# Binding the strand edge of a DUF3019 protein

An exposed β-strand offers backbone hydrogen bonds, but water satisfies these too. A binder must replace that water while accommodating the oily and charged side chains nearby. Here a 69-residue minibinder faces this problem on a DUF3019 domain-containing protein from Pseudoalteromonas.

Target: MNKYKYILMLLPLTAFAEPSELPFTLQPDQCVALEQGQSCFIDIKVKWQTKTKGDYCLFVDEVKTQCWQATKIGLWENELEMKTDVAFSLKDSKHQMIYSGKVQYAWIYKKRKNKAVRWRMF

Starting binder: GRVYELSEEAYNWIREVYRRMRRARSYERLYDEVMREFYRRFRDSEEADDIYEFLRYLFENYPPIRRRQ

Structure prediction before any mutation:
Amino acid sequence: MNKYKYILMLLPLTAFAEPSELPFTLQPDQCVALEQGQSCFIDIKVKWQTKTKGDYCLFVDEVKTQCWQATKIGLWENELEMKTDVAFSLKDSKHQMIYSGKVQYAWIYKKRKNKAVRWRMF
Amino acid sequence: GRVYELSEEAYNWIREVYRRMRRARSYERLYDEVMREFYRRFRDSEEADDIYEFLRYLFENYPPIRRRQ
């Protein structure tokens, strides 16, 4: 005698197990130009978080760009025009570097088709 | 800096993708069209991985300055 045994459990997928956001995020982290030397423009989003409330400043290519007071999380958005890599750093009130990163400037090199070169002897 | 080295055919096609993105009203629809074209033209190419990575970059990270047209 066979029993009717029918148990199919779809385990509930608890997708909230996404890792914590990275402590320092540059999005995008690259800008790709169609040609070398061409200006490349992106809408950059910089997110940071620390374990300790404090005063922090974001530097873009060593230029103090924005500061936050009494906080442990920040967001900065802007347009970037790039022809080389752009460096980002977060420093605290004692000028210690807490985080660093860069947005990479990249470009596309178009291969030329090699033509067959025939050398003719005179 | 980083360099993406592409054949003339792939390069010209990517420039066309860029022009389509500037005119597009829906990047999701355009992405589907572009990915089908990629599979048809380049999936067996030695360049396929580089082209795919670049297409993902374009559609995930917005082409330079033109997204707000």

All structures and binding changes are computed predictions, unconfirmed by measurement.

The binder's first strand pairs with target Tyr105, Trp107, Tyr109 and Lys111, while helices 1 and 3 cover the neighbouring surface. Mutations are always in the binder, and each variant is compared with the parent, the best design so far.

## E8D+P64V

Problem: Binder Glu8 in helix 1 rests against target Lys110, and Pro64 in helix 3 grazes target Phe41. In which direction does E8D+P64V push binding?

Solution: Sharply upward, by prediction, and this variant becomes the parent. The pose shifts, Asp8 adds a salt bridge to target Lys113, and Val64 meets target Phe41, Ile42, Asp43 and Glu79. Valine may improve packing while restoring the backbone NH that proline lacks, but neither mutation is isolated.

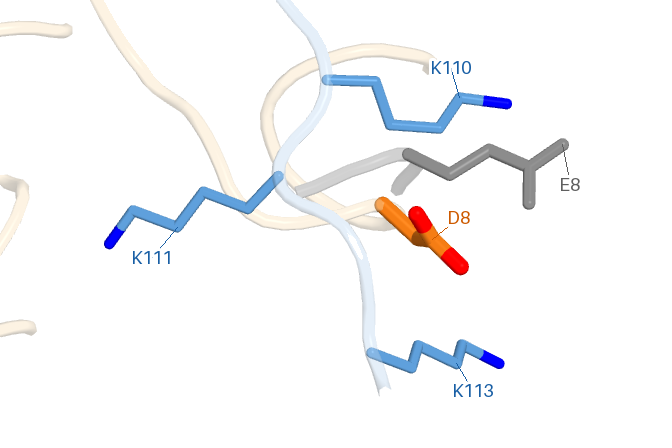
E8D beside target Lys110, Lys111 and Lys113, with the old side chain gray, the new one orange and target residues blue. Here and below, any dashes link polar atoms that lie close in one sampled model; the text follows the consensus of the predictions, so the two can differ.

## L58F

Problem: Binder Leu58 in helix 3 makes no lasting target contact. Should L58F be considered a downgrade?

Solution: No, a predicted upgrade, and the parent now carries E8D+L58F+P64V. Phe58 reaches target Val32 and Leu34, so the larger ring probably buries hydrophobic surface that leucine misses.

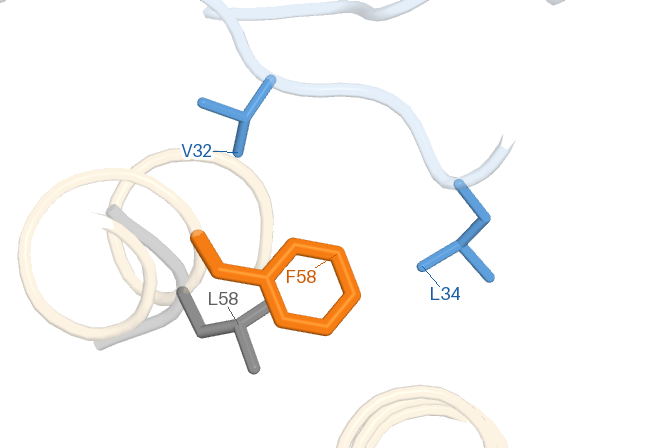
L58F beside target Val32 and Leu34.

## E5D+E60K

Problem: Binder Glu5 in the strand touches target Lys111, and Glu60 in helix 3 touches target Pro28. Comment on whether E5D+E60K favours binding.

Solution: It is predicted neither to help nor to hurt, so the parent stays. Both contacts persist, and Asp5 adds a hydrogen bond to the backbone of target Lys111.

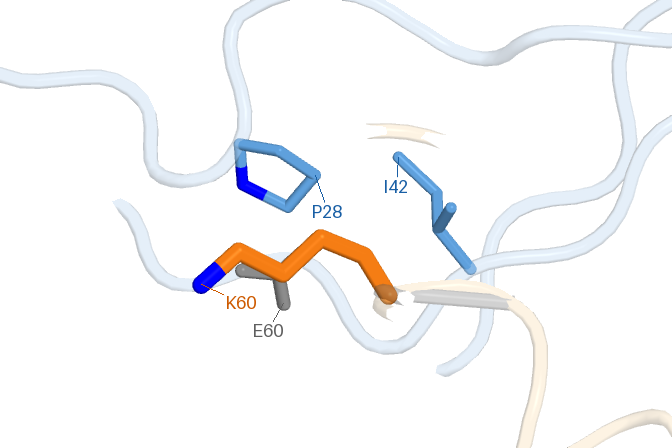
E60K near target Pro28 and Ile42, with the old binder overlaid on the new pose.

## E5D

Problem: Binder Glu5, against target Lys111, is now shortened alone. Which way does binding move?

Solution: Downward in the model, and the mutation is dropped. Asp5 makes the same hydrogen bond, but binder Phe54 loses target Ile108 and binder Tyr57 loses target Pro28. These losses may outweigh the bond, and Lys60 may have compensated in the previous variant.

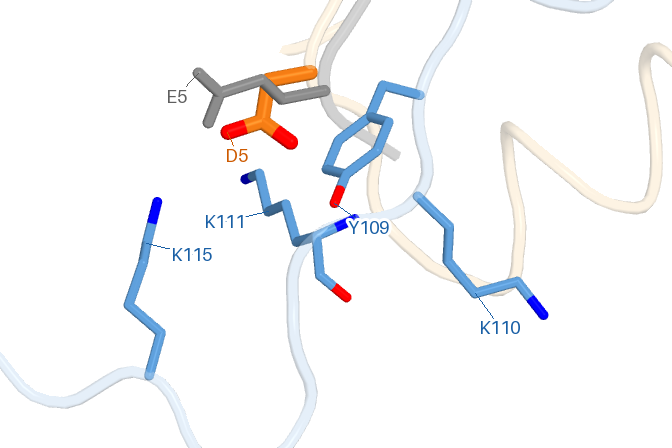
E5D beside target Tyr109, Lys110, Lys111 and Lys115.

## V64W

Problem: Binder Val64 sits against target Phe41, Ile42 and Glu79. Is V64W a step down from the parent?

Solution: Yes, a large predicted one, so valine stays. Trp64 keeps the two hydrophobic contacts but loses Glu79, and binder Arg2 and Ile14 lose contacts elsewhere. The indole may be too bulky to fit without disturbing the interface.

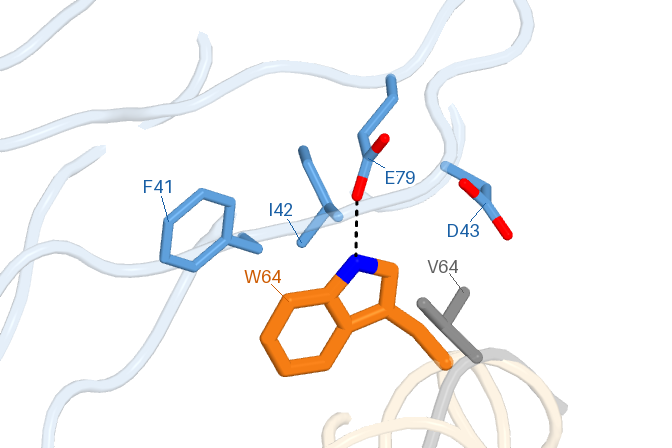
V64W overlaid near target Phe41, Ile42, Asp43 and Glu79.

## R68M

Problem: Binder Arg68 in helix 3 lies against target Phe41 and forms a salt bridge with target Glu79. Does R68M favour or disfavour binding?

Solution: It disfavours predicted binding and is not kept. Met68 still touches Phe41 but cannot pair with the acid, suggesting that the charge is useful here.

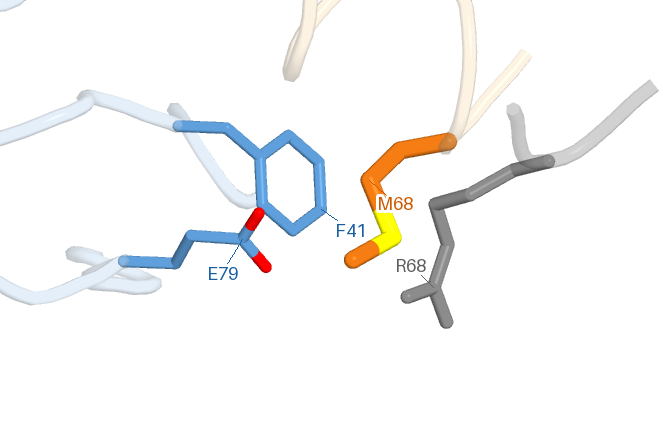
R68M overlaid near target Phe41 and Glu79.

## V64K

Problem: Binder Val64 touches acidic Glu79 on the target, as well as Phe41 and Ile42. In which direction does V64K push binding?

Solution: Steeply downward, by prediction, leaving the parent unchanged. Lys64 keeps those contacts and adds salt bridges to target Asp43 and Glu79, so contacts alone do not explain the drop. Stripping water from a partly buried charge may cost more than the bridges repay.

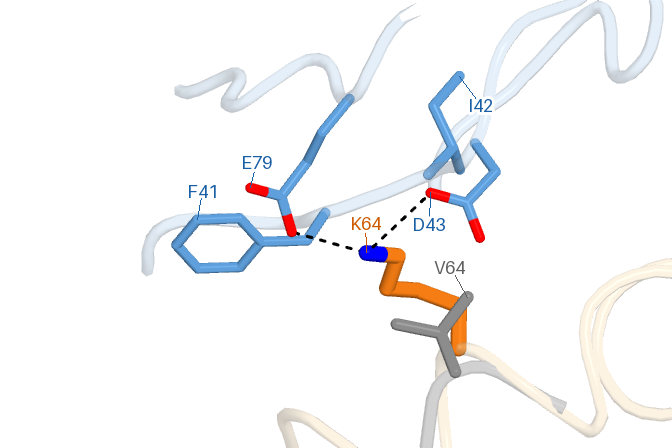
V64K overlaid near target Phe41, Ile42, Asp43 and Glu79.

## E5D+L6F

Problem: Binder Glu5 touches target Lys111. Its strand neighbour Leu6 contacts target Ile108 and shares backbone hydrogen bonds with target Tyr109 and Lys111. Is E5D+L6F a downgrade?

Solution: Yes, a large computed one, and neither mutation is kept. Both positions retain their contacts, but binder Ile14 loses target Ile108. The drop exceeds that of E5D alone, suggesting that Phe6 crowds this region.

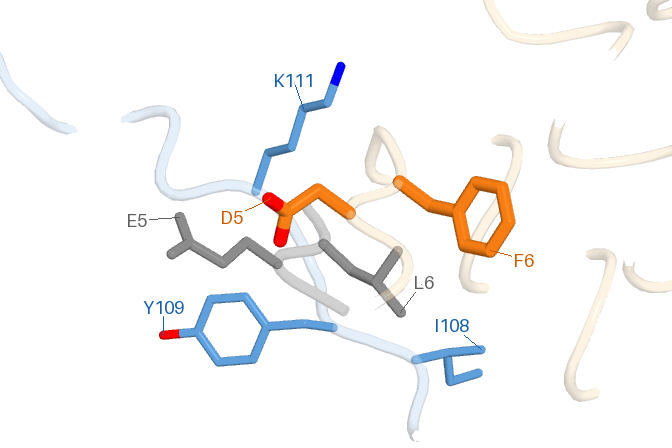
L6F and E5D beside target Ile108, Tyr109 and Lys111.

## G1N+Y57L

Problem: The backbone of the binder's terminal Gly1 bonds to target Asp85. Binder Tyr57 in helix 3 covers target Pro28, Asp29, Gln30 and Val32, hydrogen-bonding to Asp29. Comment on how G1N+Y57L affects binding.

Solution: It disfavours binding in the model and is set aside. Asn1 adds contacts with target Thr84 and Trp107, while Leu57 reaches only Gln30. Losing tyrosine's ring and hydroxyl plausibly dominates, though the effects are not separated.

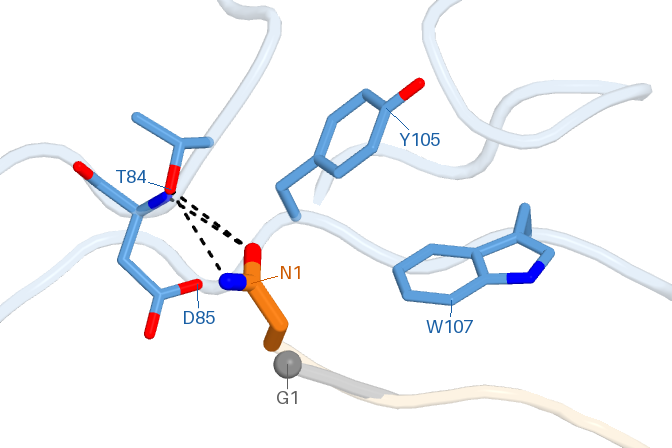
G1N beside target Thr84, Asp85, Tyr105 and Trp107.

## F58L+V64R

Problem: Binder Phe58 covers target Val32 and Leu34, and binder Val64 meets target Phe41, Ile42 and Glu79. Where does F58L+V64R send binding?

Solution: Far downward, by prediction, so the parent stands. Leu58 loses its hold on the target, while Arg64 adds salt bridges to target Asp43 and Glu79. Undoing L58F probably explains part of the drop, and arginine may share lysine's burial cost.

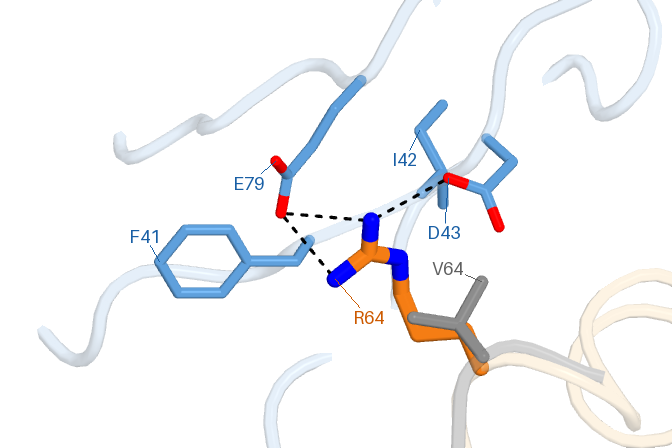
V64R overlaid near target Phe41, Ile42, Asp43 and Glu79.

## Y11W

Problem: Binder Tyr11 in helix 1 lies across target Ile108, Tyr109 and Lys110. Should Y11W count as a downgrade?

Solution: Yes, predicted binding weakens, and tyrosine stays. Trp11 keeps only Lys110, perhaps because the wider ring cannot settle along the target strand.

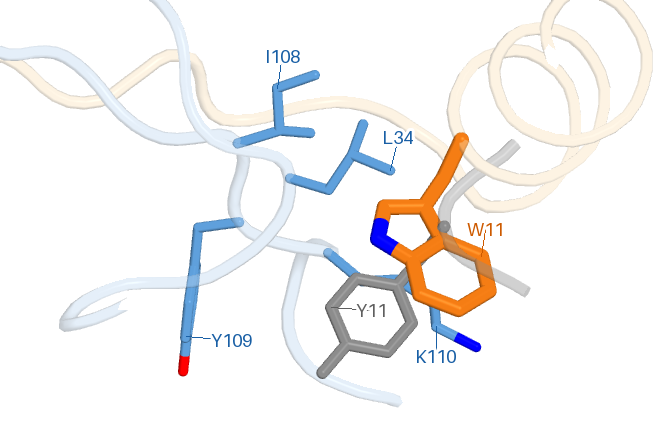
Y11W beside target Leu34, Ile108, Tyr109 and Lys110.

## V3Q+L6F

Problem: In the binder's strand, Val3 touches target Trp107 and Tyr109, and Leu6 touches target Ile108. Does V3Q+L6F favour binding?

Solution: It strongly disfavours predicted binding and is dropped. Gln3 adds a hydrogen bond to Trp107 and Phe6 keeps leucine's contacts, but binder Ile14 again loses Ile108. Crowding by Phe6 would fit both L6F variants, although Gln3 may contribute.

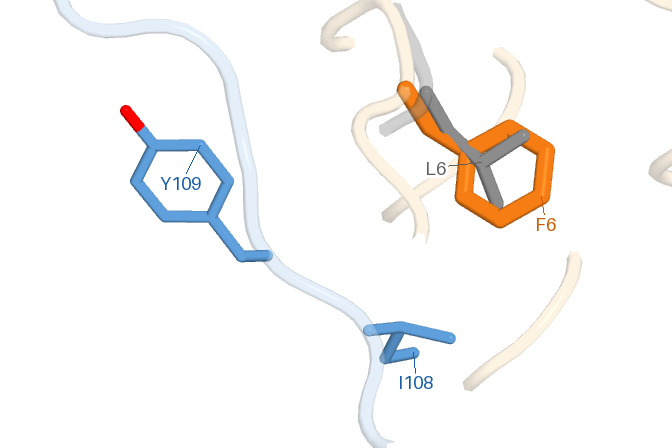
L6F overlaid near target Ile108 and Tyr109.

## V3P+F58L

Problem: Binder Val3 rests on target Trp107 and Tyr109, and binder Phe58 on target Val32 and Leu34. Which way does V3P+F58L push binding?

Solution: Downward in the model, and the parent remains. Pro3 keeps both aromatic contacts, while Leu58 falls short of the target. Losing the Phe58 ring could be enough to account for this, leaving proline's effect uncertain.

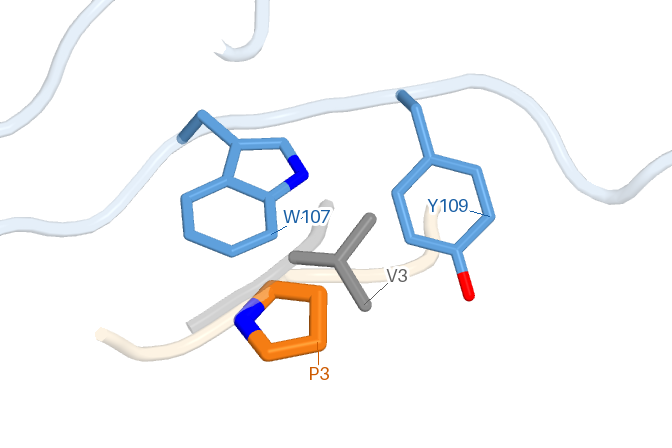
V3P beside target Trp107 and Tyr109.

## E60L

Problem: Binder Glu60 leans on target Pro28. Is E60L a downgrade from the parent?

Solution: No, it is predicted to be essentially a lateral move, and is not adopted. Leu60 touches the same proline. Glutamate, lysine and leucine all make this contact, suggesting that it demands little specific chemistry.

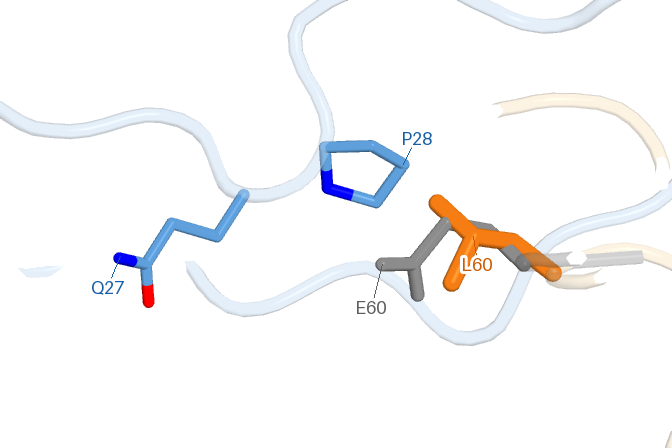
E60L beside target Gln27 and Pro28.

## E47Y+F58L

Problem: Binder Glu47 in helix 3 only brushes target Lys111, while binder Phe58 covers target Val32 and Leu34. Comment on whether E47Y+F58L favours binding.

Solution: It greatly disfavours computed binding and is discarded. Tyr47 settles against Lys111, but Leu58 loses both contacts and several helix 1 contacts disappear. The drop is larger than the gain from L58F, so Tyr47 may add its own cost.

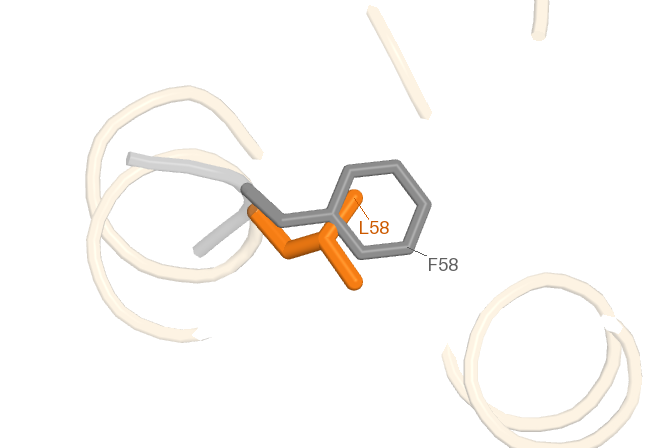
F58L overlaid on the new pose, with no target residue near enough to draw.

## Y18M+N61I

Problem: Binder Tyr18 in helix 1 touches target Leu34, and Asn61 in helix 3 hydrogen-bonds to the backbone of target Val32. In which direction does Y18M+N61I push binding?

Solution: Sharply downward, by prediction, and the parent is retained. Met18 still touches Leu34, but Ile61 trades the hydrogen bond for contact with target Pro28, and binder Phe58 loses Leu34. An unsatisfied backbone group could be costly, though either mutation may be responsible.

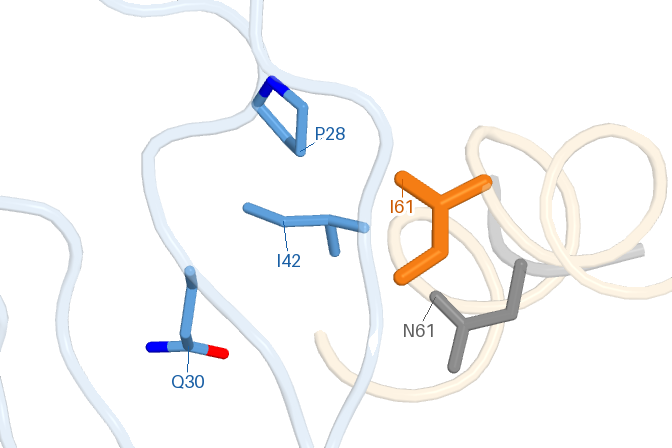
N61I overlaid near target Pro28, Gln30 and Ile42.

## What this target wants

The best design carries E8D+L58F+P64V. It is predicted to bind far better than the start, with a confidently modelled interface.

Final binder: GRVYELSDEAYNWIREVYRRMRRARSYERLYDEVMREFYRRFRDSEEADDIYEFLRYFFENYPVIRRRQ

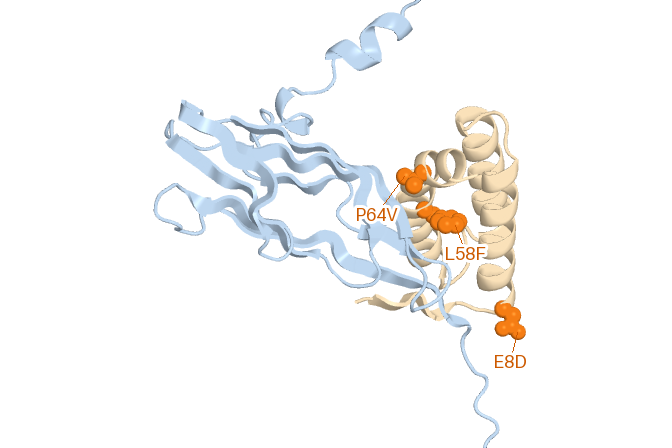
The final complex, with the target pale blue, the binder pale orange and the side chains from E8D, L58F and P64V as orange spheres.

The predictions favour a binder strand, residues 2 to 6, paired with the target's backbone, and binder Leu6, Tyr11, Ile14 and Phe54 gathered around target Ile108. Glutamate fares better than aspartate at binder position 5 when changed alone.

In helix 3, they favour an aromatic Phe58 over target Val32 and Leu34, a compact, nonpolar Val64 against target Phe41 and Ile42, and a positive Arg68 near target Glu79, which binder Arg67 also engages. Paired mutations suggest keeping the hydrogen-bonding side chains of binder Tyr57 and Asn61, while position 60 appears tolerant.

The predictions argue against bulk or positive charge at binder position 64, tryptophan at 11 and probably phenylalanine at 6. Added salt bridges and hydrogen bonds repeatedly accompany weaker predicted binding, so each must be weighed against the packing it disturbs and the water it displaces.